# Reading a Binder Interface: Replacements on a Three-Helix Minibinder

The target is a DUF4375 domain-containing protein from Bacteroidota.

Target sequence: MNTDTTAERRITFPEGHQDVVEALLVDGRFLLEGDPAFMTLKQHVDFYQAFFRESFGLSLEYHSEYAFLQSGRDSDPLSRDVCIFLGILCYELDREGYNLLEQLSFHTLEFEQVEQMFEMSSFREVLDATTNLQDAQARRNFYNRLHRRRIIERLDDQIFRFTPAHKYFLEFARSVARYNQRLAEEEE

Starting design, a minibinder of 65 residues: MISKVALFFHLMFDGGDVEDANSPETRRLKEESLRAFLEEFLAADDDDDGGSSNSVVDRAWREFR

The two are predicted to dock like this:
């Protein structure tokens, strides 16, 4: 090694850079508004979009309430499982008389409440056909993955709430609906 | 014409134009539309084993991302 420092040793990154990279790349989780690392990301969005694309080939999805890294591959199994889970959960909550937007944004849910709704659901066969949702143990493992990714926040062993990251999955699900609608219009 | 898949989001999230959100007819429409929506995601899971994906979900994903 020559005695001159390399340019990489002299490159200055934003304060908190390691926390941004650890959350998004190493942990593979959402960053949420209110996290200290989210403020660093927000102040340097163009830098981080280029950094992740140029260094890793990853797309930074940045929104006002959340951010995460997305590969260039087809939809991942977790995203599809979340959409199935939310579809059935929202249907059952609506059937029970809940306001869906308020429930998903501002209120907690009990894990046991969800289990009772799913056990009695007309969509039980869809859950049974979905490996990661097929029984209570699979759903506990699924919730652990959602918690690690910051899609839900577990408040204790009995209670959770959705984070703003759930909105990404609703928007994805809505994009599927829009695409399906366009196909229906083209077939006519 | 609104597809059954898109109808689910209209009925559940966009306020729907139905007079009684809990009527038996409205409940059946919500159920039928959700079933159509879920079938798209189940079809996408089947296509993963093929390596190449032509599912509605994966095509929508490519536009969404």
């Amino acid at each position: 090694m020559n005695t001159d420092t390399t340019a990489e040793r002299r490159i200055t990154f934003p304060e908190g850079h390691q926390d941004v990279v650890e959350a998004l790349l190493v942990d593979g989780r959402f960053l949420l508004e209110g996290d200290p690392a989210f403020m660093t990301l927000k102040q340097h969005v163009d830098f981080y979009q280029a950094f992740f694309r140029e260094s890793f080939g990853l797309s930074l999805e940045y929104h006002s309430e959340y951010a995460f890294l997305q590969s260039g591959r087809d939809s991942d199994p977790l995203s599809r499982d979340v959409c199935i889970f939310l579809g059935i959960l929202c249907y059952e909550l609506d059937r029970e008389g809940y306001n869906l937007l308020e429930q998903l944004s501002f209120h907690t849910l009990e894990f046991e409440q969800v289990e009772q709704m799913f056990e009695m659901s007309s969509f039980r066969e869809v859950l049974d056909a979905t490996t990661n949702l097929q029984d209570a143990q699979a759903r506990r493992n699924f919730y652990n993955r959602l918690h690690r990714r910051r899609i839900i926040e577990r408040l204790d062993d009995q209670i959770f709430r959705f984070t703003p990251a759930h909105k990404y999955f609703l928007e994805f699900a809505r994009s599927v609906a829009r695409y399906n609608q366009r196909l229906a219009e083209e077939e006519e | 014409m609104i597809s059954k898949v898109a109808l689910f989001f209209h009925l559940m999230f966009d306020g729907g134009d139905v007079e009684d959100a809990n009527s038996p007819e409205t409940r059946r429409l919500k159920e039928e539309s959700l079933r159509a929506f879920l079938e798209e995601f189940l079809a996408a899971d089947d296509d993963d084993d093929g390596g190449s994906s032509n599912s509605v979900v994966d095509r929508a994903w490519r536009e969404f991302r």

Every structure and outcome here is a computer model's opinion of the interface; none has been measured in a laboratory.

## Round 1: M1V and H10Y

The binder's Met1 sits in the N-terminal loop, where its backbone hydrogen-bonds to the target's Gln181. His10, on helix 1, has no lasting contact with the target. What do M1V and H10Y do together?

Prediction: binding is unchanged, and the running best stays as it is. Val1 keeps the backbone bond, adds one to the target's Glu188 and rests against it. Tyr10 still reaches nothing. The likely reason is that the main bond at position 1 comes from the backbone, which a new side chain need not disturb.

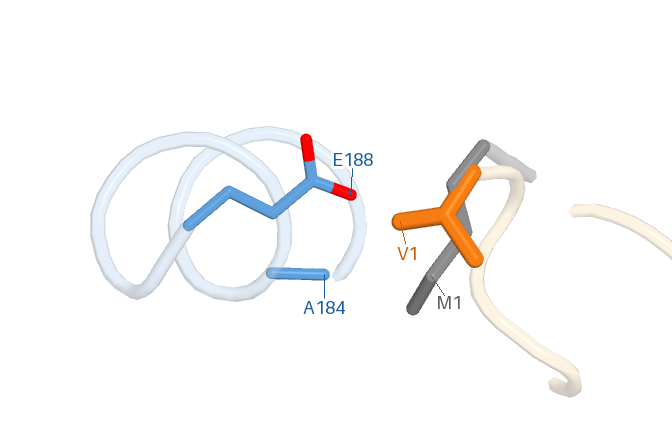
Close-up of M1V near the target's Ala184 and Glu188, with the old side chain gray, the new one orange and the target's residues blue. These views use one predicted model apiece and draw its polar contacts as dashes; only those that persist from model to model count as bonds in the text.

## Round 2: A6K, F13V and R65H

Three replacements go into the starting design. On helix 1, Ala6 touches the target's Ala177, and Phe13 lies against Cys90 and Leu100. At the C-terminus, Arg65's side chain hydrogen-bonds to the backbone of Gly72. Does the trio help or hurt?

Prediction: neither; the design scores level with the running best, which is kept. Lys6 shifts to Gln181, and Val13 to Leu101, with a backbone bond to Asn99. His65 swaps its old bond for new ones to Glu61, Gln70 and Tyr168. Contacts lost and gained may roughly cancel.

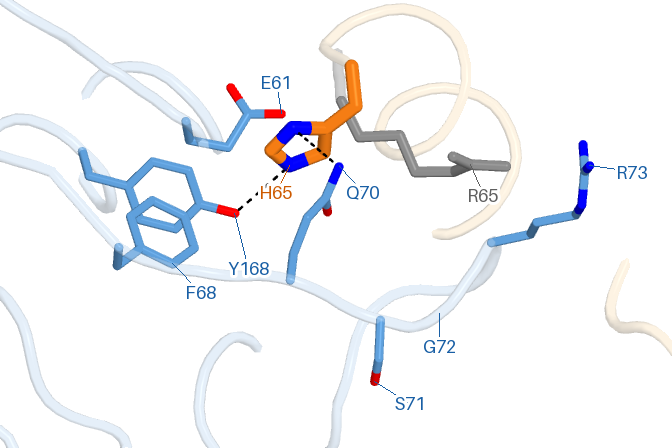
Close-up of R65H among the target's Glu61, Phe68, Gln70, Ser71, Gly72, Arg73 and Tyr168.

## Round 3: M1L, L38F and A44E

Leu38, on helix 2, fills a greasy patch made by the target's Ile84, Ile88, Phe123 and Val126. Ala44, further along, only grazes Arg80, and Met1 offers its backbone bond to Gln181. How does the set M1L, L38F and A44E fare?

Prediction: the design scores below the running best, so all three are dropped. Leu1 keeps the backbone bond, Phe38 keeps every old neighbor and adds Gly87, and Glu44 makes no durable contact. The contacts do not explain the loss, and no single replacement can be blamed.

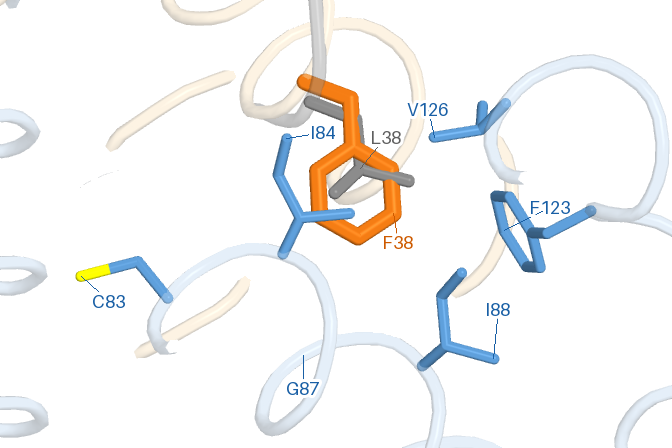
Close-up of L38F beside the target's Cys83, Ile84, Gly87, Ile88, Phe123 and Val126.

## Round 4: V5L, V18I and F37L

Val5, on helix 1, touches the target's Ala177 and Asn180. Phe37, on helix 2, leans on Ala173. Val18 lies in a loop away from the target. What follows from V5L, V18I and F37L?

Prediction: no change in binding, and the running best stands. Leu5 holds the same two neighbors, Ile18 remains uninvolved, and Leu37 makes only faint contact with Ala173 and Val176. Exchanging one nonpolar side chain for another preserves the greasy character here, which probably explains the flat result.

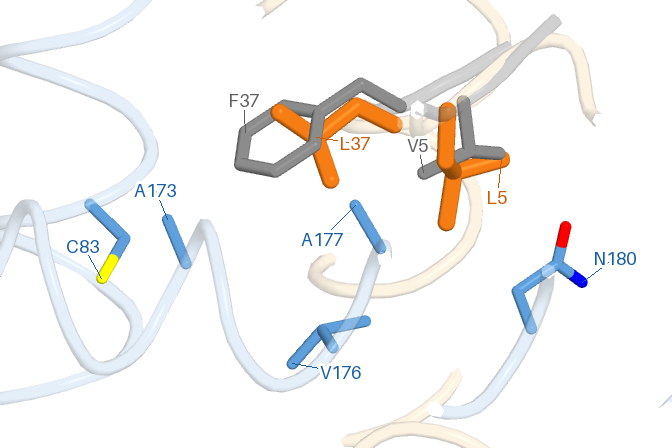
Close-up of V5L and F37L near the target's Cys83, Ala173, Val176, Ala177 and Asn180.

## Round 5: F13M and F64L

Both replacements remove an aromatic ring. Phe13 rests on the target's Cys90 and Leu100; Phe64, near the end of helix 3, covers Tyr168, Glu171, Phe172 and Ser175. Can F13M and F64L hold the interface?

Prediction: binding is reduced, and the running best is kept. Met13 touches Cys90 and Leu170. Leu64 reaches only Tyr168 and Phe172, losing two of its four neighbors. The smaller side chain at 64 probably covers less of the target, though the two replacements are not tested apart.

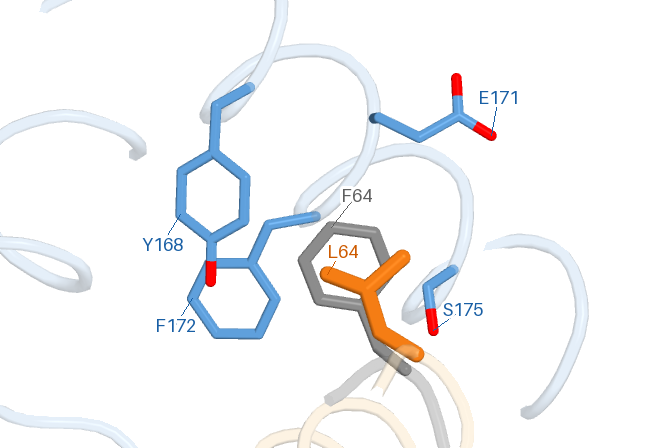
Close-up of F64L with the target's Tyr168, Glu171, Phe172 and Ser175.

## Round 6: S3T, D45A and D58N

Ser3, in the N-terminal loop, hydrogen-bonds to the target's Asn180 and Gln181. Asp45, at the end of helix 2, forms a salt bridge with Arg80 but lies near the like-charged Asp81. Asp58, on helix 3, bonds to Ser75 while sitting close to another acid, Asp74. What do S3T, D45A and D58N bring?

Prediction: a gain. All three are carried forward in a new running best. Thr3 keeps its bonds, Ala45 gives up the salt bridge, and Asn58 retains both bonds to Ser75. Removing a negative charge beside Asp74 plausibly helps, but the trio shares the credit.

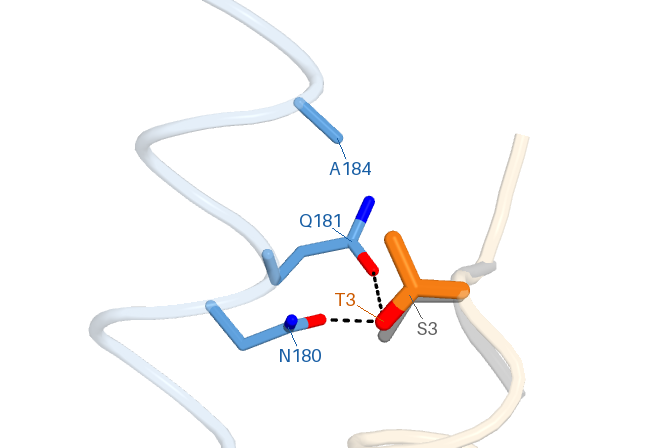
Close-up of S3T near the target's Asn180, Gln181 and Ala184.

## Round 7: R27W and L34A

On helix 2, Arg27 lies along the target's Tyr91 and Arg95 and makes a salt bridge with Asp94. Leu34 nestles among Gly87, Tyr91 and Phe123. Do R27W and L34A shift the balance?

Prediction: binding is unchanged, and neither is adopted. Trp27 stays against Asp94 and Arg95 without the salt bridge; Ala34 keeps Tyr91 and Phe123 but loses Gly87. Perhaps the broad surface of Trp makes up for the missing charge, although an offsetting effect at 34 cannot be excluded.

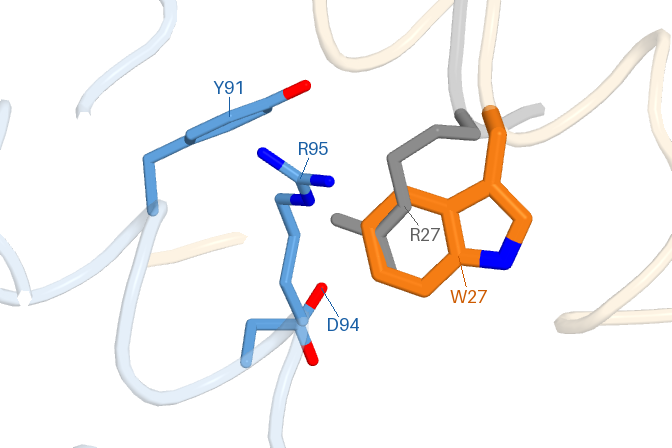
Close-up of R27W against the target's Tyr91, Asp94 and Arg95.

## Round 8: A6V and N58Y

Ala6 touches the target's Ala177. Asn58, recently adopted, lies on Asp74 and bonds to Ser75 through both its side chain and its backbone atoms. What becomes of the design with A6V and N58Y?

Prediction: it scores about level, so the running best keeps Ala6 and Asn58. Val6 adds Gln181 to its contacts. Tyr58 rests on Ser75 but loses the hydrogen bonds and the contact with Asp74. Extra nonpolar contact at 6 may offset that loss; the pair cannot settle it.

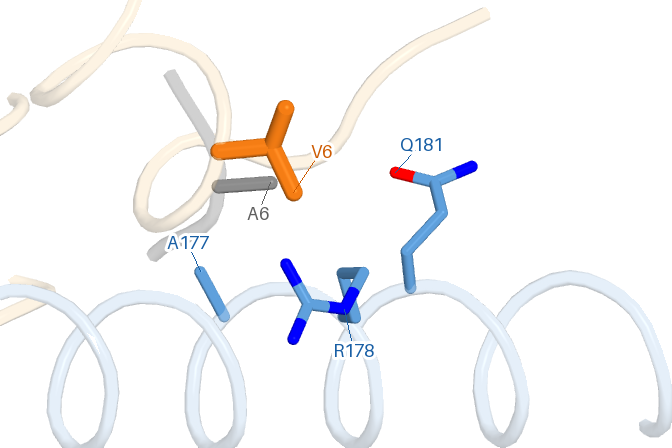
Close-up of A6V beside the target's Ala177, Arg178 and Gln181.

## Round 9: F8I and F41W

Phe8, on helix 1, touches the target's Gly87. Phe41, on helix 2, is deeply engaged with Arg80, Cys83, Ile84, Phe172 and Val176. How do F8I and F41W compare with the running best?

Prediction: they impair binding and are set aside. Ile8 has no lasting contact, while Trp41 keeps all five neighbors and adds Ala173. The loss of the ring at 8 is one possible cause; the contacts at 41 show no obvious harm, and the two are not separated.

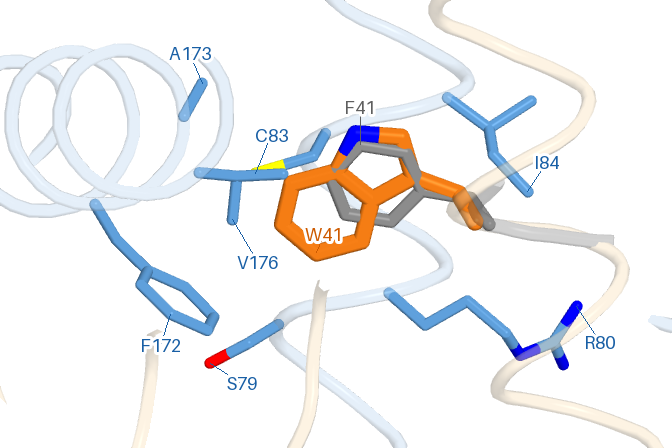
Close-up of F41W among the target's Ser79, Arg80, Cys83, Ile84, Phe172, Ala173 and Val176.

## Round 10: E31L, L42E and F64W

Glu31, on helix 2, meets the target's Tyr91 and Phe123 and hydrogen-bonds to Ser122. Leu42 lies lightly near Ile84, Val126 and Thr130. Phe64 covers Tyr168, Glu171, Phe172 and Ser175. What is the effect of E31L, L42E and F64W?

Prediction: a large loss, and the running best is unchanged. Leu31 keeps only Phe123, Glu42 sits against Val126, and Trp64 loses Phe172. Thr3's hydrogen bonds vanish too. A charge placed against nonpolar Val126 is a likely contributor, but all three share the blame.

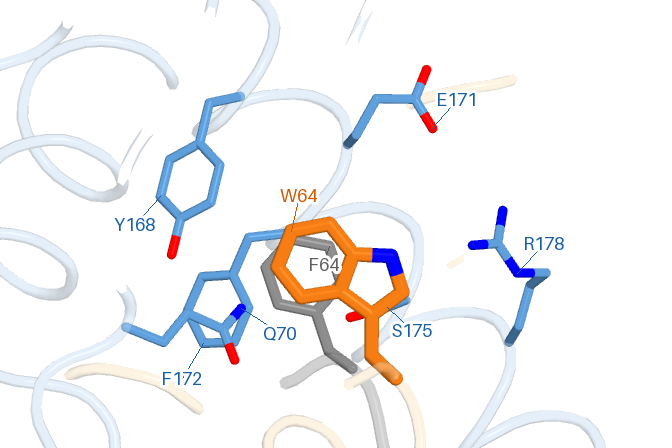
Close-up of F64W with the target's Gln70, Tyr168, Glu171, Phe172, Ser175 and Arg178.

## Round 11: R27Y and F37M

Arg27 again starts with its salt bridge to the target's Asp94 and contacts with Tyr91 and Arg95; Phe37 leans on Ala173. Do R27Y and F37M matter?

Prediction: hardly; the design matches the running best, which carries on. Tyr27 hydrogen-bonds to Asp94, including its backbone, and lies against Arg95. Met37 has only slight contact with Ala173 and Ala177. A polar ring probably substitutes for the lost charge pairing at 27.

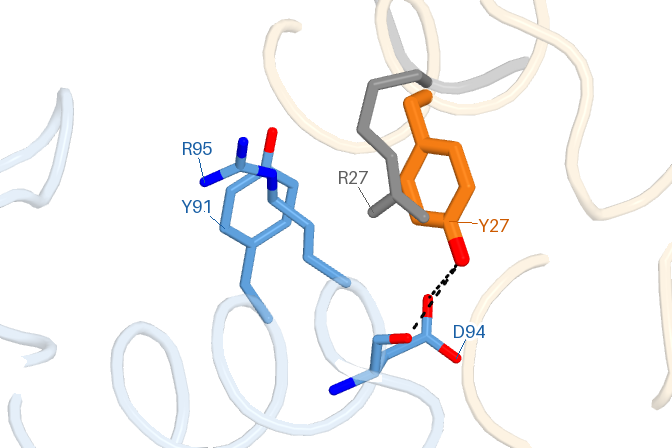
Close-up of R27Y with the target's Tyr91, Asp94 and Arg95.

## Round 12: M12G and A60G

Met12, on helix 1, reaches the target's Cys90, Asp94 and Leu100. Ala60, on helix 3, touches Val176 and Tyr179. Both become glycine, which has no side chain. What do M12G and A60G cost, if anything?

Prediction: a great deal; the design scores far below the running best, and both are rejected. Gly12 has only a trace of contact with Leu101, and Gly60 with Tyr179. Thr3's hydrogen bonds disappear as well. Lost side-chain contact is the simplest explanation, with the shares unknown.

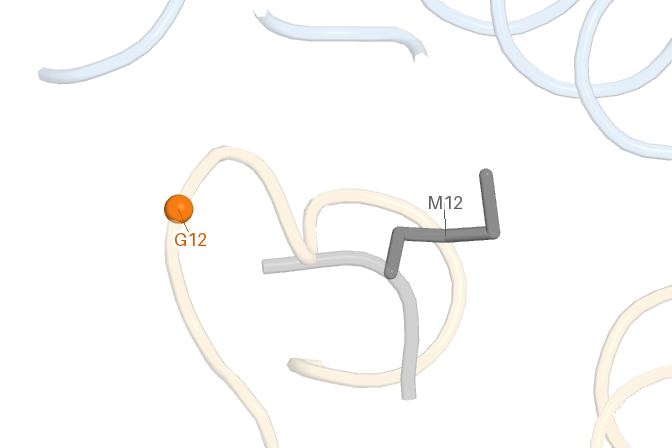
Close-up of M12G, with the old binder laid onto the new pose and no target residue close enough to be drawn.

## Round 13: V5Q and V57K

Val5 touches the target's Asn180. Val57, on helix 3, presses against Arg80, Phe172 and Val176. Can these positions accept polar side chains, as V5Q and V57K?

Prediction: not as a pair; binding is reduced, and both valines stay. Gln5 gains a hydrogen bond to Asn180 and touches Ala177, yet Lys57 has no lasting contact. A positive charge probably suits neither nonpolar Phe172 and Val176 nor the like-charged Arg80.

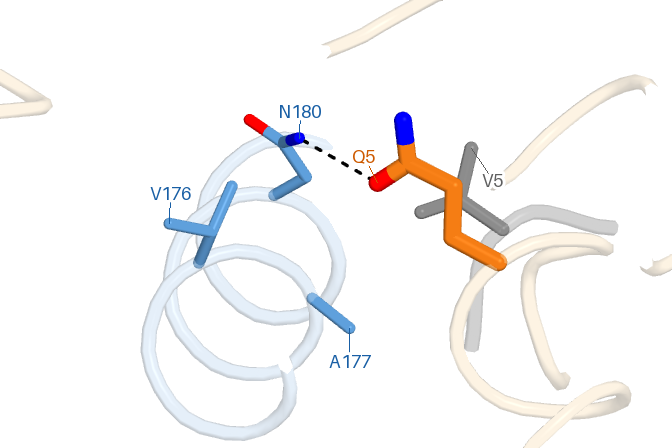
Close-up of V5Q near the target's Val176, Ala177 and Asn180.

## Round 14: F8L, E31D and R35F

Phe8 touches the target's Gly87. Glu31 contacts Tyr91 and Phe123 and bonds to Ser122. Arg35, also on helix 2, lies on Phe123 and forms a salt bridge with Glu125. Where do F8L, E31D and R35F leave the design?

Prediction: far below the running best, which remains in place. Leu8 loses its contact, Asp31 bonds to Tyr91 but no longer reaches Phe123 or Ser122, and Phe35 keeps only Phe123. Losing the charge pairing with Glu125 likely hurts, alongside the other changes.

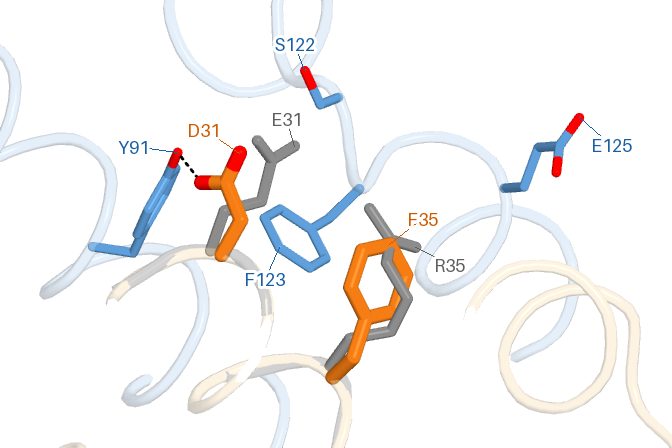
Close-up of E31D and R35F around the target's Tyr91, Ser122, Phe123 and Glu125.

## Round 15: L34F and F41L

Leu34 touches the target's Gly87, Tyr91 and Phe123, and Phe41 fills the space by Arg80, Cys83, Ile84, Phe172 and Val176. L34F enlarges one side chain while F41L shrinks the other. Does the exchange work?

Prediction: it brings a large loss, and the running best survives intact. Phe34 keeps its neighbors and adds Ile88; Leu41 retains only Cys83 and Ile84. Reduced nonpolar coverage at 41 is the likelier cause, but crowding at 34 is not ruled out.

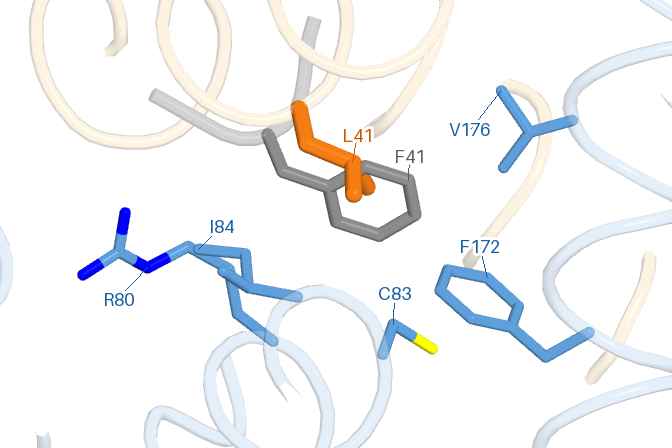
Close-up of F41L with the target's Arg80, Cys83, Ile84, Phe172 and Val176.

## Round 16: V5P and F37L

Val5, near the start of helix 1, touches the target's Asn180, and Phe37 leans on Ala173. F37L returns, this time beside V5P. What does this pair do?

Prediction: binding is improved, and both replacements join the running best. Pro5 touches Ala177 and Asn180; Leu37 moves to Val176. Since F37L came with no gain in round 4, Pro5 may matter, perhaps by stiffening the chain, but the earlier background and partners differ.

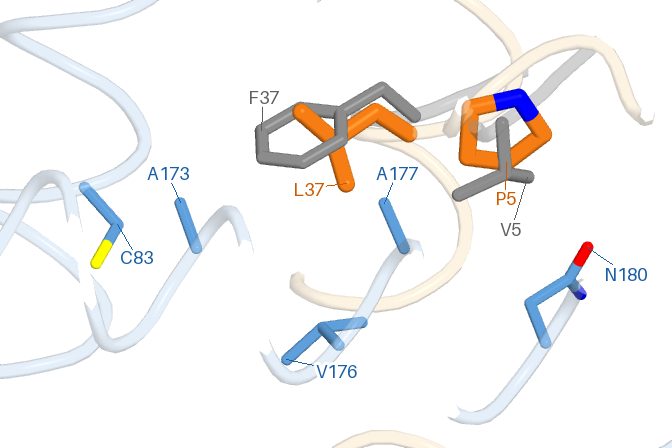
Close-up of V5P and F37L near the target's Cys83, Ala173, Val176, Ala177 and Asn180.

## What this target wants from a binder

The overall best design carries S3T, V5P, F37L, D45A and D58N, and is predicted to bind better than the starting design.

Final design: MITKPALFFHLMFDGGDVEDANSPETRRLKEESLRALLEEFLAAADDDDGGSSNSVVNRAWREFR

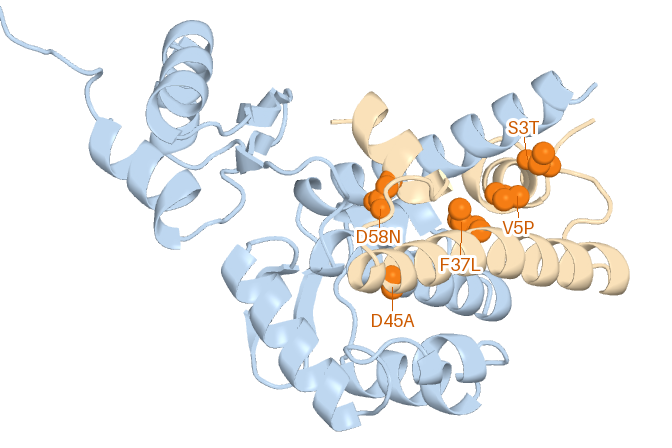
The whole final complex, with the target pale blue, the binder pale orange and the side chains that differ from the start shown as orange spheres.

The predictions favor a nonpolar core. Phe41 and Val57 face the target's Ile84, Phe172 and Val176, while Leu38 and Leu42 cover Val126. Large nonpolar side chains suit 38, 41 and 42, and a compact one suits 57; avoid charge at 42 and 57. Phe64 extends this surface, and Met12 adds contact near Cys90 and Leu100. Replacements at all these positions appear only in losing sets, so their individual costs remain uncertain.

Around the core, polar partners count. Thr3 bonds to Asn180 and Gln181, Glu31 to Ser122, and Arg35 pairs with Glu125; keeping them is the safer choice. Near the acidic Asp74, neutral Asn58 is favored over Asp, though only as part of a set.

Other places are more forgiving. Position 27 accepts Arg, Trp or Tyr, and 6 accepts Ala, Val or Lys, without a predicted change in the sets tried. Position 37 tolerates Leu or Met. At 5, Pro appears in a winning pair, Leu in a neutral set and Gln in a losing one, so a nonpolar residue is the better bet.